A minibinder for a nucleotidyltransferase domain-containing protein

Our target is a nucleotidyltransferase domain-containing protein, possibly just one domain of it, with this sequence: MTRDIQPLLRKIVEILVTEYQPERIILFGSRAYGESDRTSDIDLLILKETDKSFPKRWAEVCELTAEIVGTIPFSPLVITPAELEKRCAKGDQFFEEILTRGKVLYARRG

The binder is a three-helix protein of 63 residues that starts as: GESLTKEEDEEARKQLEGVKEFLREFAKDNPGIDLEEAEKEVAEMPLDQRKSMYRAYQKMRKR

Predicted starting complex, target first:
């Protein structure tokens, strides 16, 4: 009962939707696939149109969520729709696994 | 401030090189990316963020 991170994930999603306005947020990795423990990363694939460099995208999300994430290992992988499309066209198994096994936490257009 | 211990410094250097490799992989699909600037930004990144990025790269390489 005490290992549930759902309230934390909801708060992260709320902050990002409000302040970052991504197209989609997908939880992946061990926390999505049922193999996590207390030390597991929170792995998020964040689909967002942006011209910023990969490190700047990463840092920006970390800054927005820092207060609620605290010291929990956090990996906000921010990619653009075009970047995701290119990886999928190449048969990139890492991204294909995320899209098939990941948990969609947010999808814009409603 | 003071430098890291020798073991911590070596580990941090290894993680930085791994993250630079990650950026190079990512840049292959994104020809407009300024790779030199991105590597510089990673070098200036807080250590916790760089560690997380390194772990993400390791997952990406796995299979």
């Amino acid at each position: 009962m005490t290992r549930d991170i759902q309230p934390l994930l909801r708060k992260i999603v709320e902050i990002l939707v409000t302040e970052y306005q991504p197209e989609r947020i997908i939880l992946f990795g061990s926390r999505a696939y049922g193999e996590s423990d207390r030390t597991s990363d929170i792995d998020l694939l964040i689909l967002k149109e942006t011209d910023k460099s990969f490190p700047k995208r990463w840092a920006e999300v970390c800054e927005l969520t820092a207060e609620i994430v605290g010291t929990i290992p956090f990996s906000p992988l921010v990619i653009t729709p075009a970047e995701l499309e290119k990886r999928c066209a190449k048969g990139d198994q890492f991204f294909e696994e995320i899209l098939t096994r990941g948990k969609v936490l947010y999808a814009r257009r409603g | 401030g003071e430098s890291l211990t020798k073991e911590e410094d070596e580990e941090a250097r290894k993680q930085l090189e791994g993250v630079k490799e990650f950026l190079r992989e990512f840049a292959k699909d994104n020809p407009g990316i300024d790779l030199e600037e991105a590597e510089k930004e990673v070098a200036e990144m807080p250590l916790d963020q760089r560690k997380s990025m390194y772990r993400a790269y390791q997952k990406m390489r796995k299979r």

The site on the target includes a hydrophobic patch formed by F54, P55 and W58, with F94 and F95 nearby. It also holds the acidic D41, D43, E83 and E97 and the basic K56, K86, R87 and K90. All the structures and binding outcomes here come from computation, not measurement.

Each mutant is compared with the parent, meaning the best design so far. Replacements are always in the binder, and the partners they contact belong to the target.

We begin with F26L, V42A and R50V, which together are predicted to improve binding greatly. In the first helix, F26 lay against the target's F54, I79 and E83, whereas leucine keeps only F54. The binder's E25 gains a salt bridge to R87 and its D29 now meets E83, although its F22 and M53 lose F54. A42 only grazes P55, and position 50 has no lasting contact either way. The smaller leucine may let the helix settle against the charged residues, but credit cannot be divided. This mutant becomes the parent.

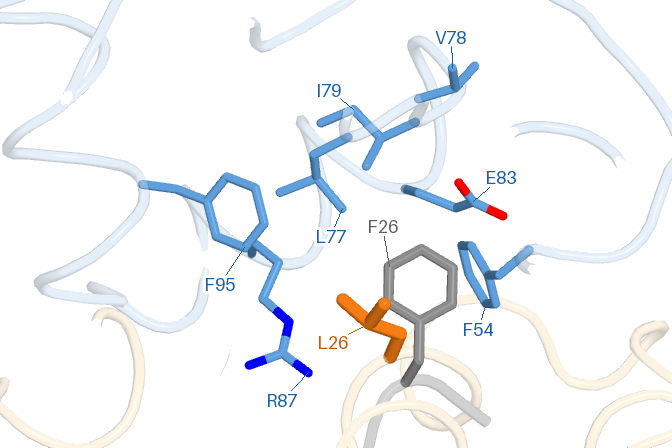
F26L near the target's F54, I79, E83 and R87, with the old side chain gray, the new one orange and target residues blue. Each close-up shows one of several predicted models, with close polar atoms joined by dashes; some don't hold up in repeat predictions, and the text doesn't count them.

Q49I, R55K and M60T, all in the third helix, are expected to reduce affinity sharply. In the parent, Q49 rests on the target's W58 and C62, R55 pairs with D41, and M60 lies against F94 and F95. The mutant has no reliable pose, so its contacts are unknown. Threonine may be too short and polar to reach the aromatic pair.

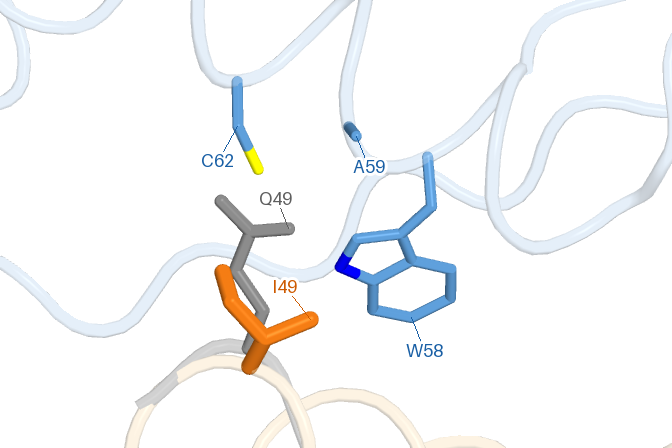
Q49I overlaid on the parent's pose, with the target's W58, A59 and C62.

Combining E25D, D29L and M45I is predicted to impair binding severely, and no convincing complex emerges. Both acids form salt bridges with the target's R87 in the parent, and D29 also pairs with K90, which leucine cannot do. Branched isoleucine may also fit poorly where flexible M45 covers P55 and W58.

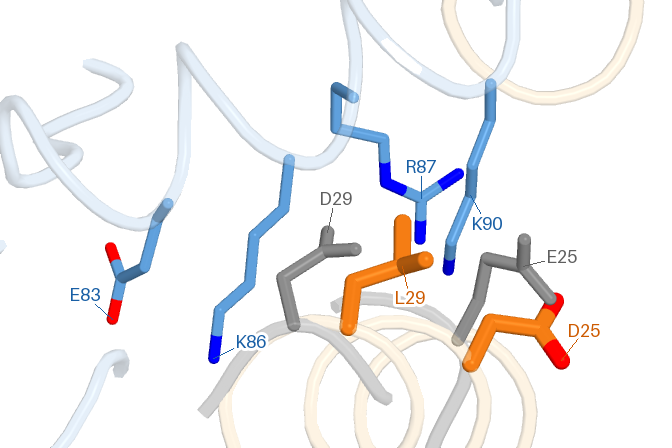
D29L and E25D overlaid on the parent's pose, with the target's E83, K86, R87 and K90.

The mutant with D29S, E41K and M45I underperforms badly in silico. Serine removes the charge facing the target's R87 and K90. In the second helix, E41 hydrogen bonds to S53 and pairs with K56, so lysine there would set like charges together. Either could explain the lack of a dependable pose, as could the recurring M45I.

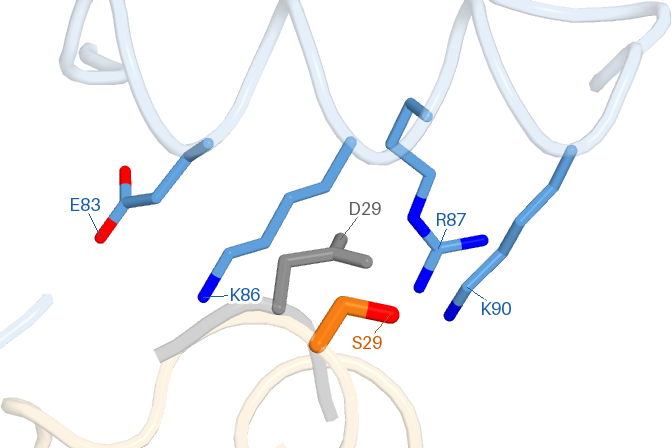
D29S overlaid on the parent's pose, with the target's E83, K86, R87 and K90.

F22I with E25D is predicted to diminish binding greatly, leaving the placement of the binder uncertain. F22 only brushes the target's W58 and L77, and aspartate keeps the charge that E25 offers R87, so the contacts do not readily explain this. Perhaps the ring supports the binder's own fold.

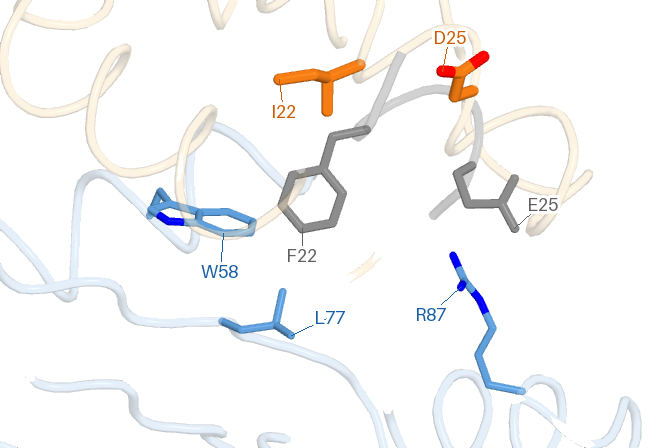
E25D and F22I near the target's W58, L77 and R87.

For L26K and M60L, affinity is expected to fall steeply, and no trustworthy pose is found. Lysine would put a charge where leucine covers the target's F54, a likely penalty. Leucine at 60 stays hydrophobic but may lack methionine's reach toward F94 and F95.

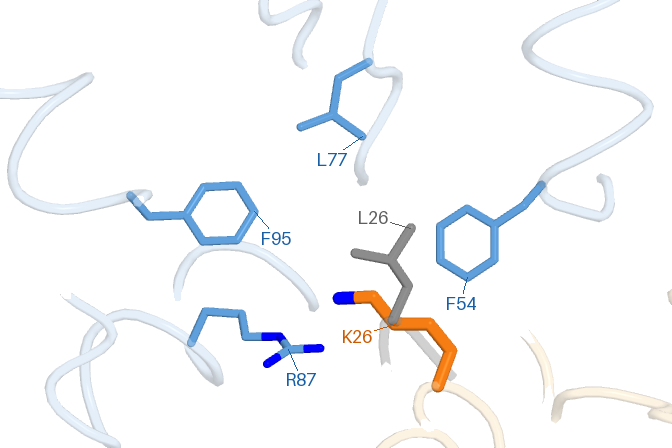
L26K among the target's F54, L77, R87 and F95.

L26K, this time with E41D and A42K, is predicted to impair binding heavily. Again the complex is poorly defined, and the shared lysine beside the target's F54 is a natural suspect. However, the mutant also shortens the acid that pairs with K56 and adds a long, charged side chain near P55.

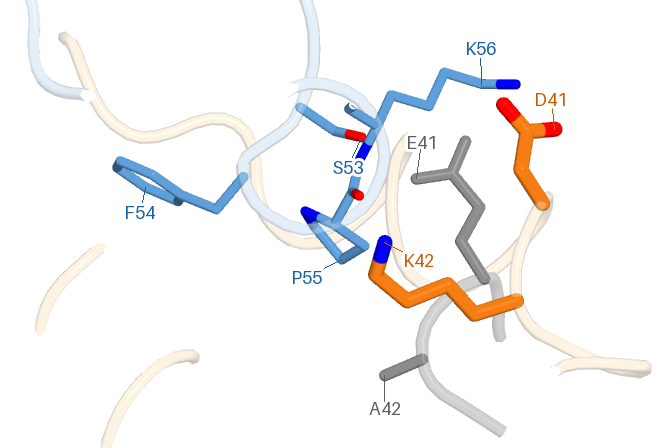
E41D and A42K overlaid on the parent's pose, with the target's S53, F54, P55 and K56.

Next come A56T and R63Q, which are expected to enhance affinity. Threonine keeps alanine's contact with the target's W58 while offering a little more surface, and the binder's S52 gains contact with S75. At the C terminus, glutamine still rests on Q93 and F94 but trades a salt bridge to E97 for a hydrogen bond. That charge pair seems dispensable, though either replacement could supply the gain. Both carry forward into the new parent.

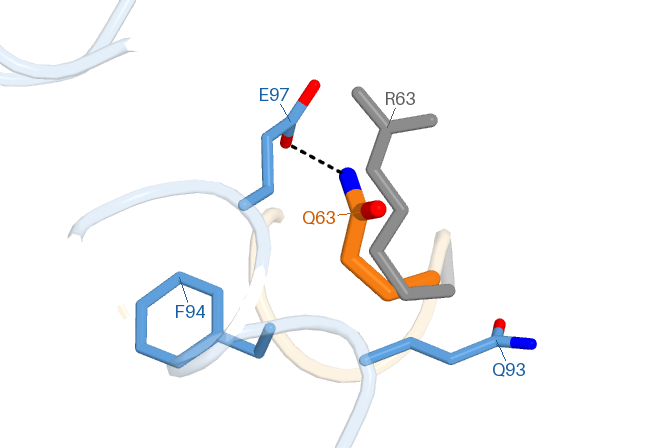
R63Q with the target's Q93, F94 and E97.

E25D and A38Q leave predicted binding about the same, so the parent stays. D25 retains the salt bridge and backbone hydrogen bond with the target's R87, though it no longer packs against it. Where A38 touched only P55, glutamine also reaches S53 and F54 and hydrogen bonds to the F54 backbone. Since E25D is tolerated here, its companions look more responsible for the earlier losses.

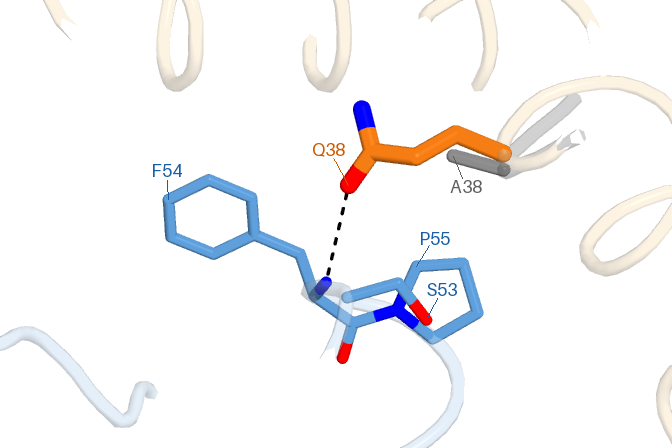
A38Q with the target's S53, F54 and P55.

With A27S, A38I and E41D, the design underperforms by a wide margin in silico. Serine, like alanine, hardly meets the target's F54, and I38 loses the contact with P55. D41 in the binder keeps its hydrogen bond to S53 and salt bridge to K56, but packs less extensively. The binder's I33 also leaves F54, and D29 loses R87, suggesting that small local changes disturb the wider fit.

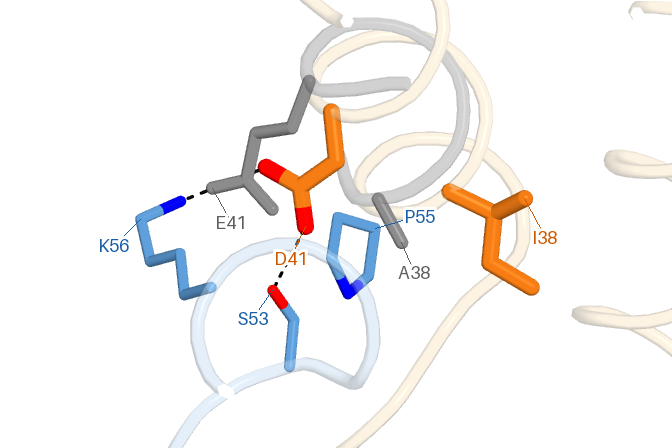
E41D and A38I near the target's S53, P55 and K56.

D29E plus S52A is expected to reduce affinity. The longer acid still pairs with the target's K90 but loses the R87 salt bridge and the E83 contact. Alanine touches W58 but cannot make serine's hydrogen bond to it, and S75 is released. The binder's I33 and T56 also lose F54 and W58, respectively. Side-chain length and the hydroxyl may both matter.

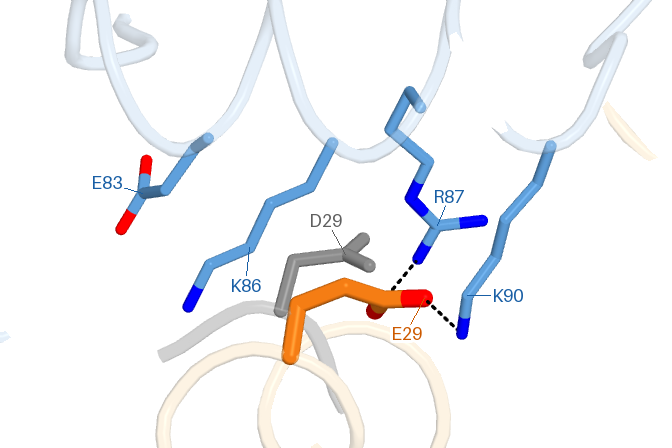
D29E with the target's E83, K86, R87 and K90.

Pairing A38Q with D48S makes little difference in silico, and neither is kept. Glutamine again hydrogen bonds to the backbone of the target's F54 and touches S53 and P55. Position 48 makes no lasting contact before or after, while the binder's K59 loses its salt bridge to the target's D41.

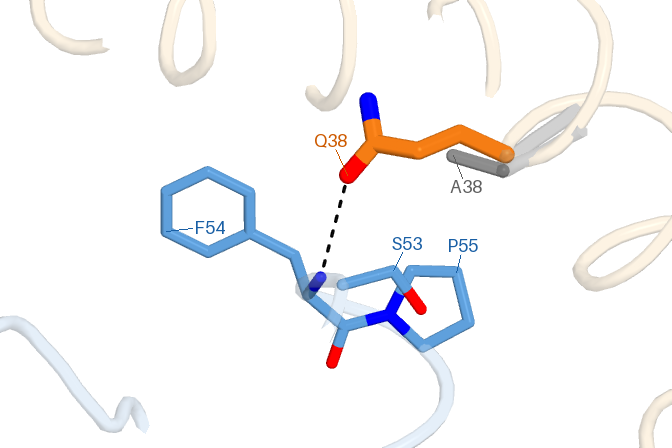
A38Q beside the target's S53, F54 and P55.

L26V and K59I are predicted to diminish binding drastically, with no credible pose remaining. Valine may be too short to cover the target's F54 as leucine does. Isoleucine removes the positive charge that bridges the target's D41 and D43, presumably leaving those acids poorly compensated.

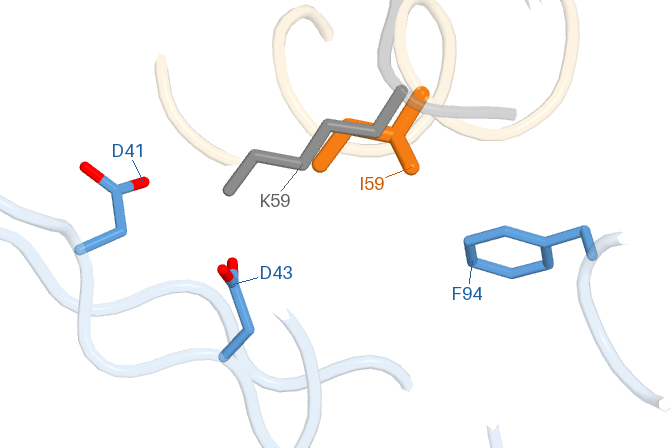
K59I near the target's D41, D43 and F94.

A large drop in affinity is expected for Q15E, L26F and T56I. Position 15 stays off the interface. I56 extends beyond the target's W58 to F28, S75 and L77, and the binder's F22, K59 and M60 pick up contacts too. Yet the restored F26 again meets E83 as well as F54, and E25 loses its hold on R87 altogether. This echoes the starting design, where E25 lacked that salt bridge, and suggests that extra packing cannot make up for a displaced first helix.

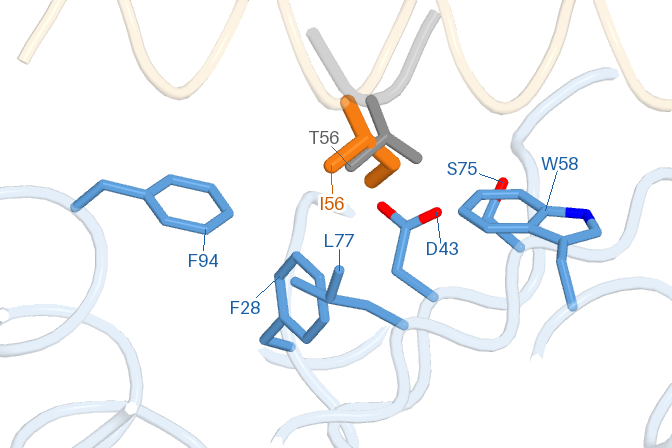
T56I among the target's F28, W58, S75 and L77.

E25D, R55M and M60E together are predicted to impair binding strongly, and the binder finds no clear placement. E25D has been tolerated once, which points to the others. Methionine cannot replace the salt bridge from R55 to the target's D41, and glutamate brings a charge to the aromatic faces of F94 and F95.

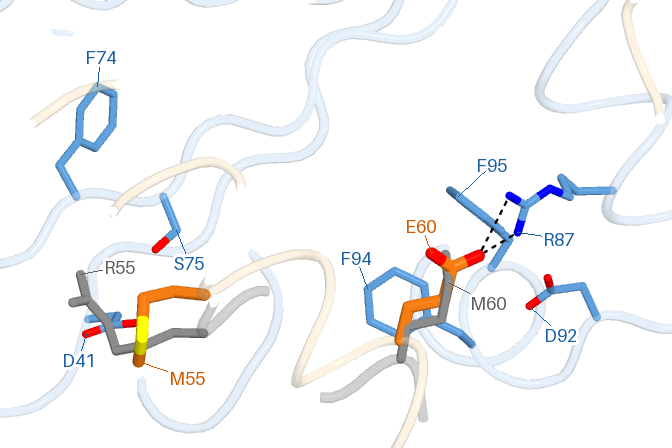
M60E and R55M near the target's D41, F94 and F95.

The combination of L23Q, A38F and K59D underperforms greatly in silico and yields no reliable complex. Glutamine puts a polar group where L23 covers the target's F54 and P55, and phenylalanine may crowd P55. Aspartate at 59 would face the target's D41 and D43, probably turning attraction into repulsion.

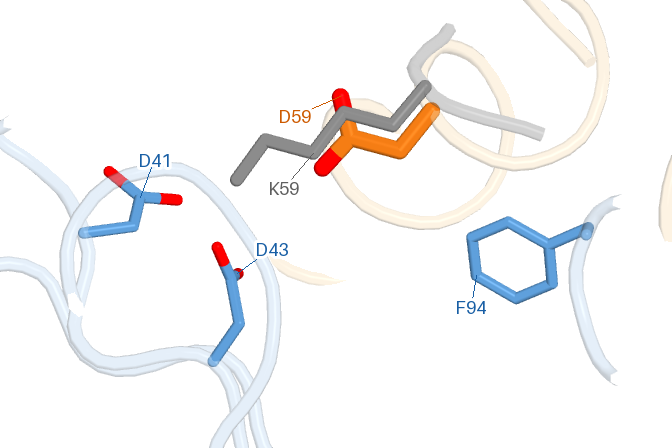
K59D near the target's D41, D43 and F94.

Introducing L23R and L26R is expected to reduce affinity dramatically. In the parent both leucines lie on the target's F54, and L23 also covers P55. No well-defined pose survives, plausibly because bulky, charged side chains are costly to bury on this hydrophobic patch.

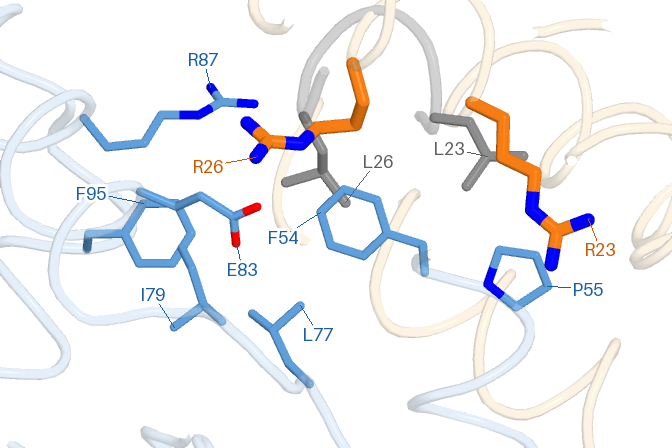
L26R and L23R near the target's F54, P55, I79 and R87.

E7A with A38Q is predicted to leave binding essentially unchanged, so the parent stands. Position 7 has no lasting contact in either form. Glutamine once more touches the target's S53 and P55 and bonds to the F54 backbone. In three different pairings, that added hydrogen bond has brought no net benefit.

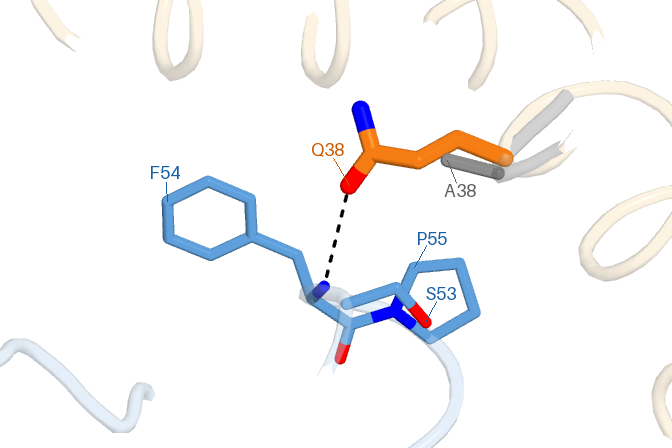
A38Q against the target's S53, F54 and P55.

The best design therefore carries F26L, V42A, R50V, A56T and R63Q. It far outperforms the start in silico, with a confidently predicted interface, and its sequence is: GESLTKEEDEEARKQLEGVKEFLRELAKDNPGIDLEEAEKEAAEMPLDQVKSMYRTYQKMRKQ

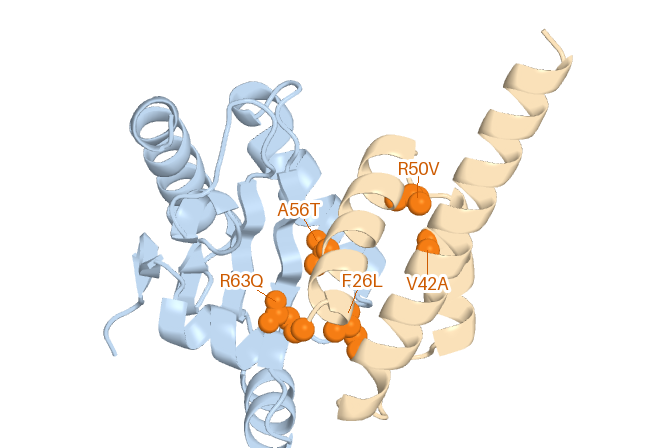
The final complex, with the target pale blue, the binder pale orange and side chains that differ from the start as orange spheres.

So what does this target want? Because replacements came in groups, each preference is an inference. The predictions favor hydrophobic cover for the target's F54 and P55, supplied by the binder's L23, L26, I33 and M45, with leucine the best-faring size at 26. Position 38 accepts alanine or glutamine. Around the target's W58, they favor Q49, M53, a hydrogen-bonding serine at 52 and a small residue such as threonine at 56. Methionine at 60 suits F94 and F95, and neutral glutamine suffices at 63.

Around that core, the predictions favor complementary charges: an acid at 25 and aspartate at 29 for the target's R87 and K90, glutamate at 41 for K56, and R55 and K59 for the target's acidic D41 and D43. They disfavor charges on the hydrophobic patches, removal or reversal of those paired charges, and large hydrophobic side chains at 38 or an aromatic ring at 26. Added contacts alone do not promise better predicted binding, especially when they come at the expense of the salt bridges to R87.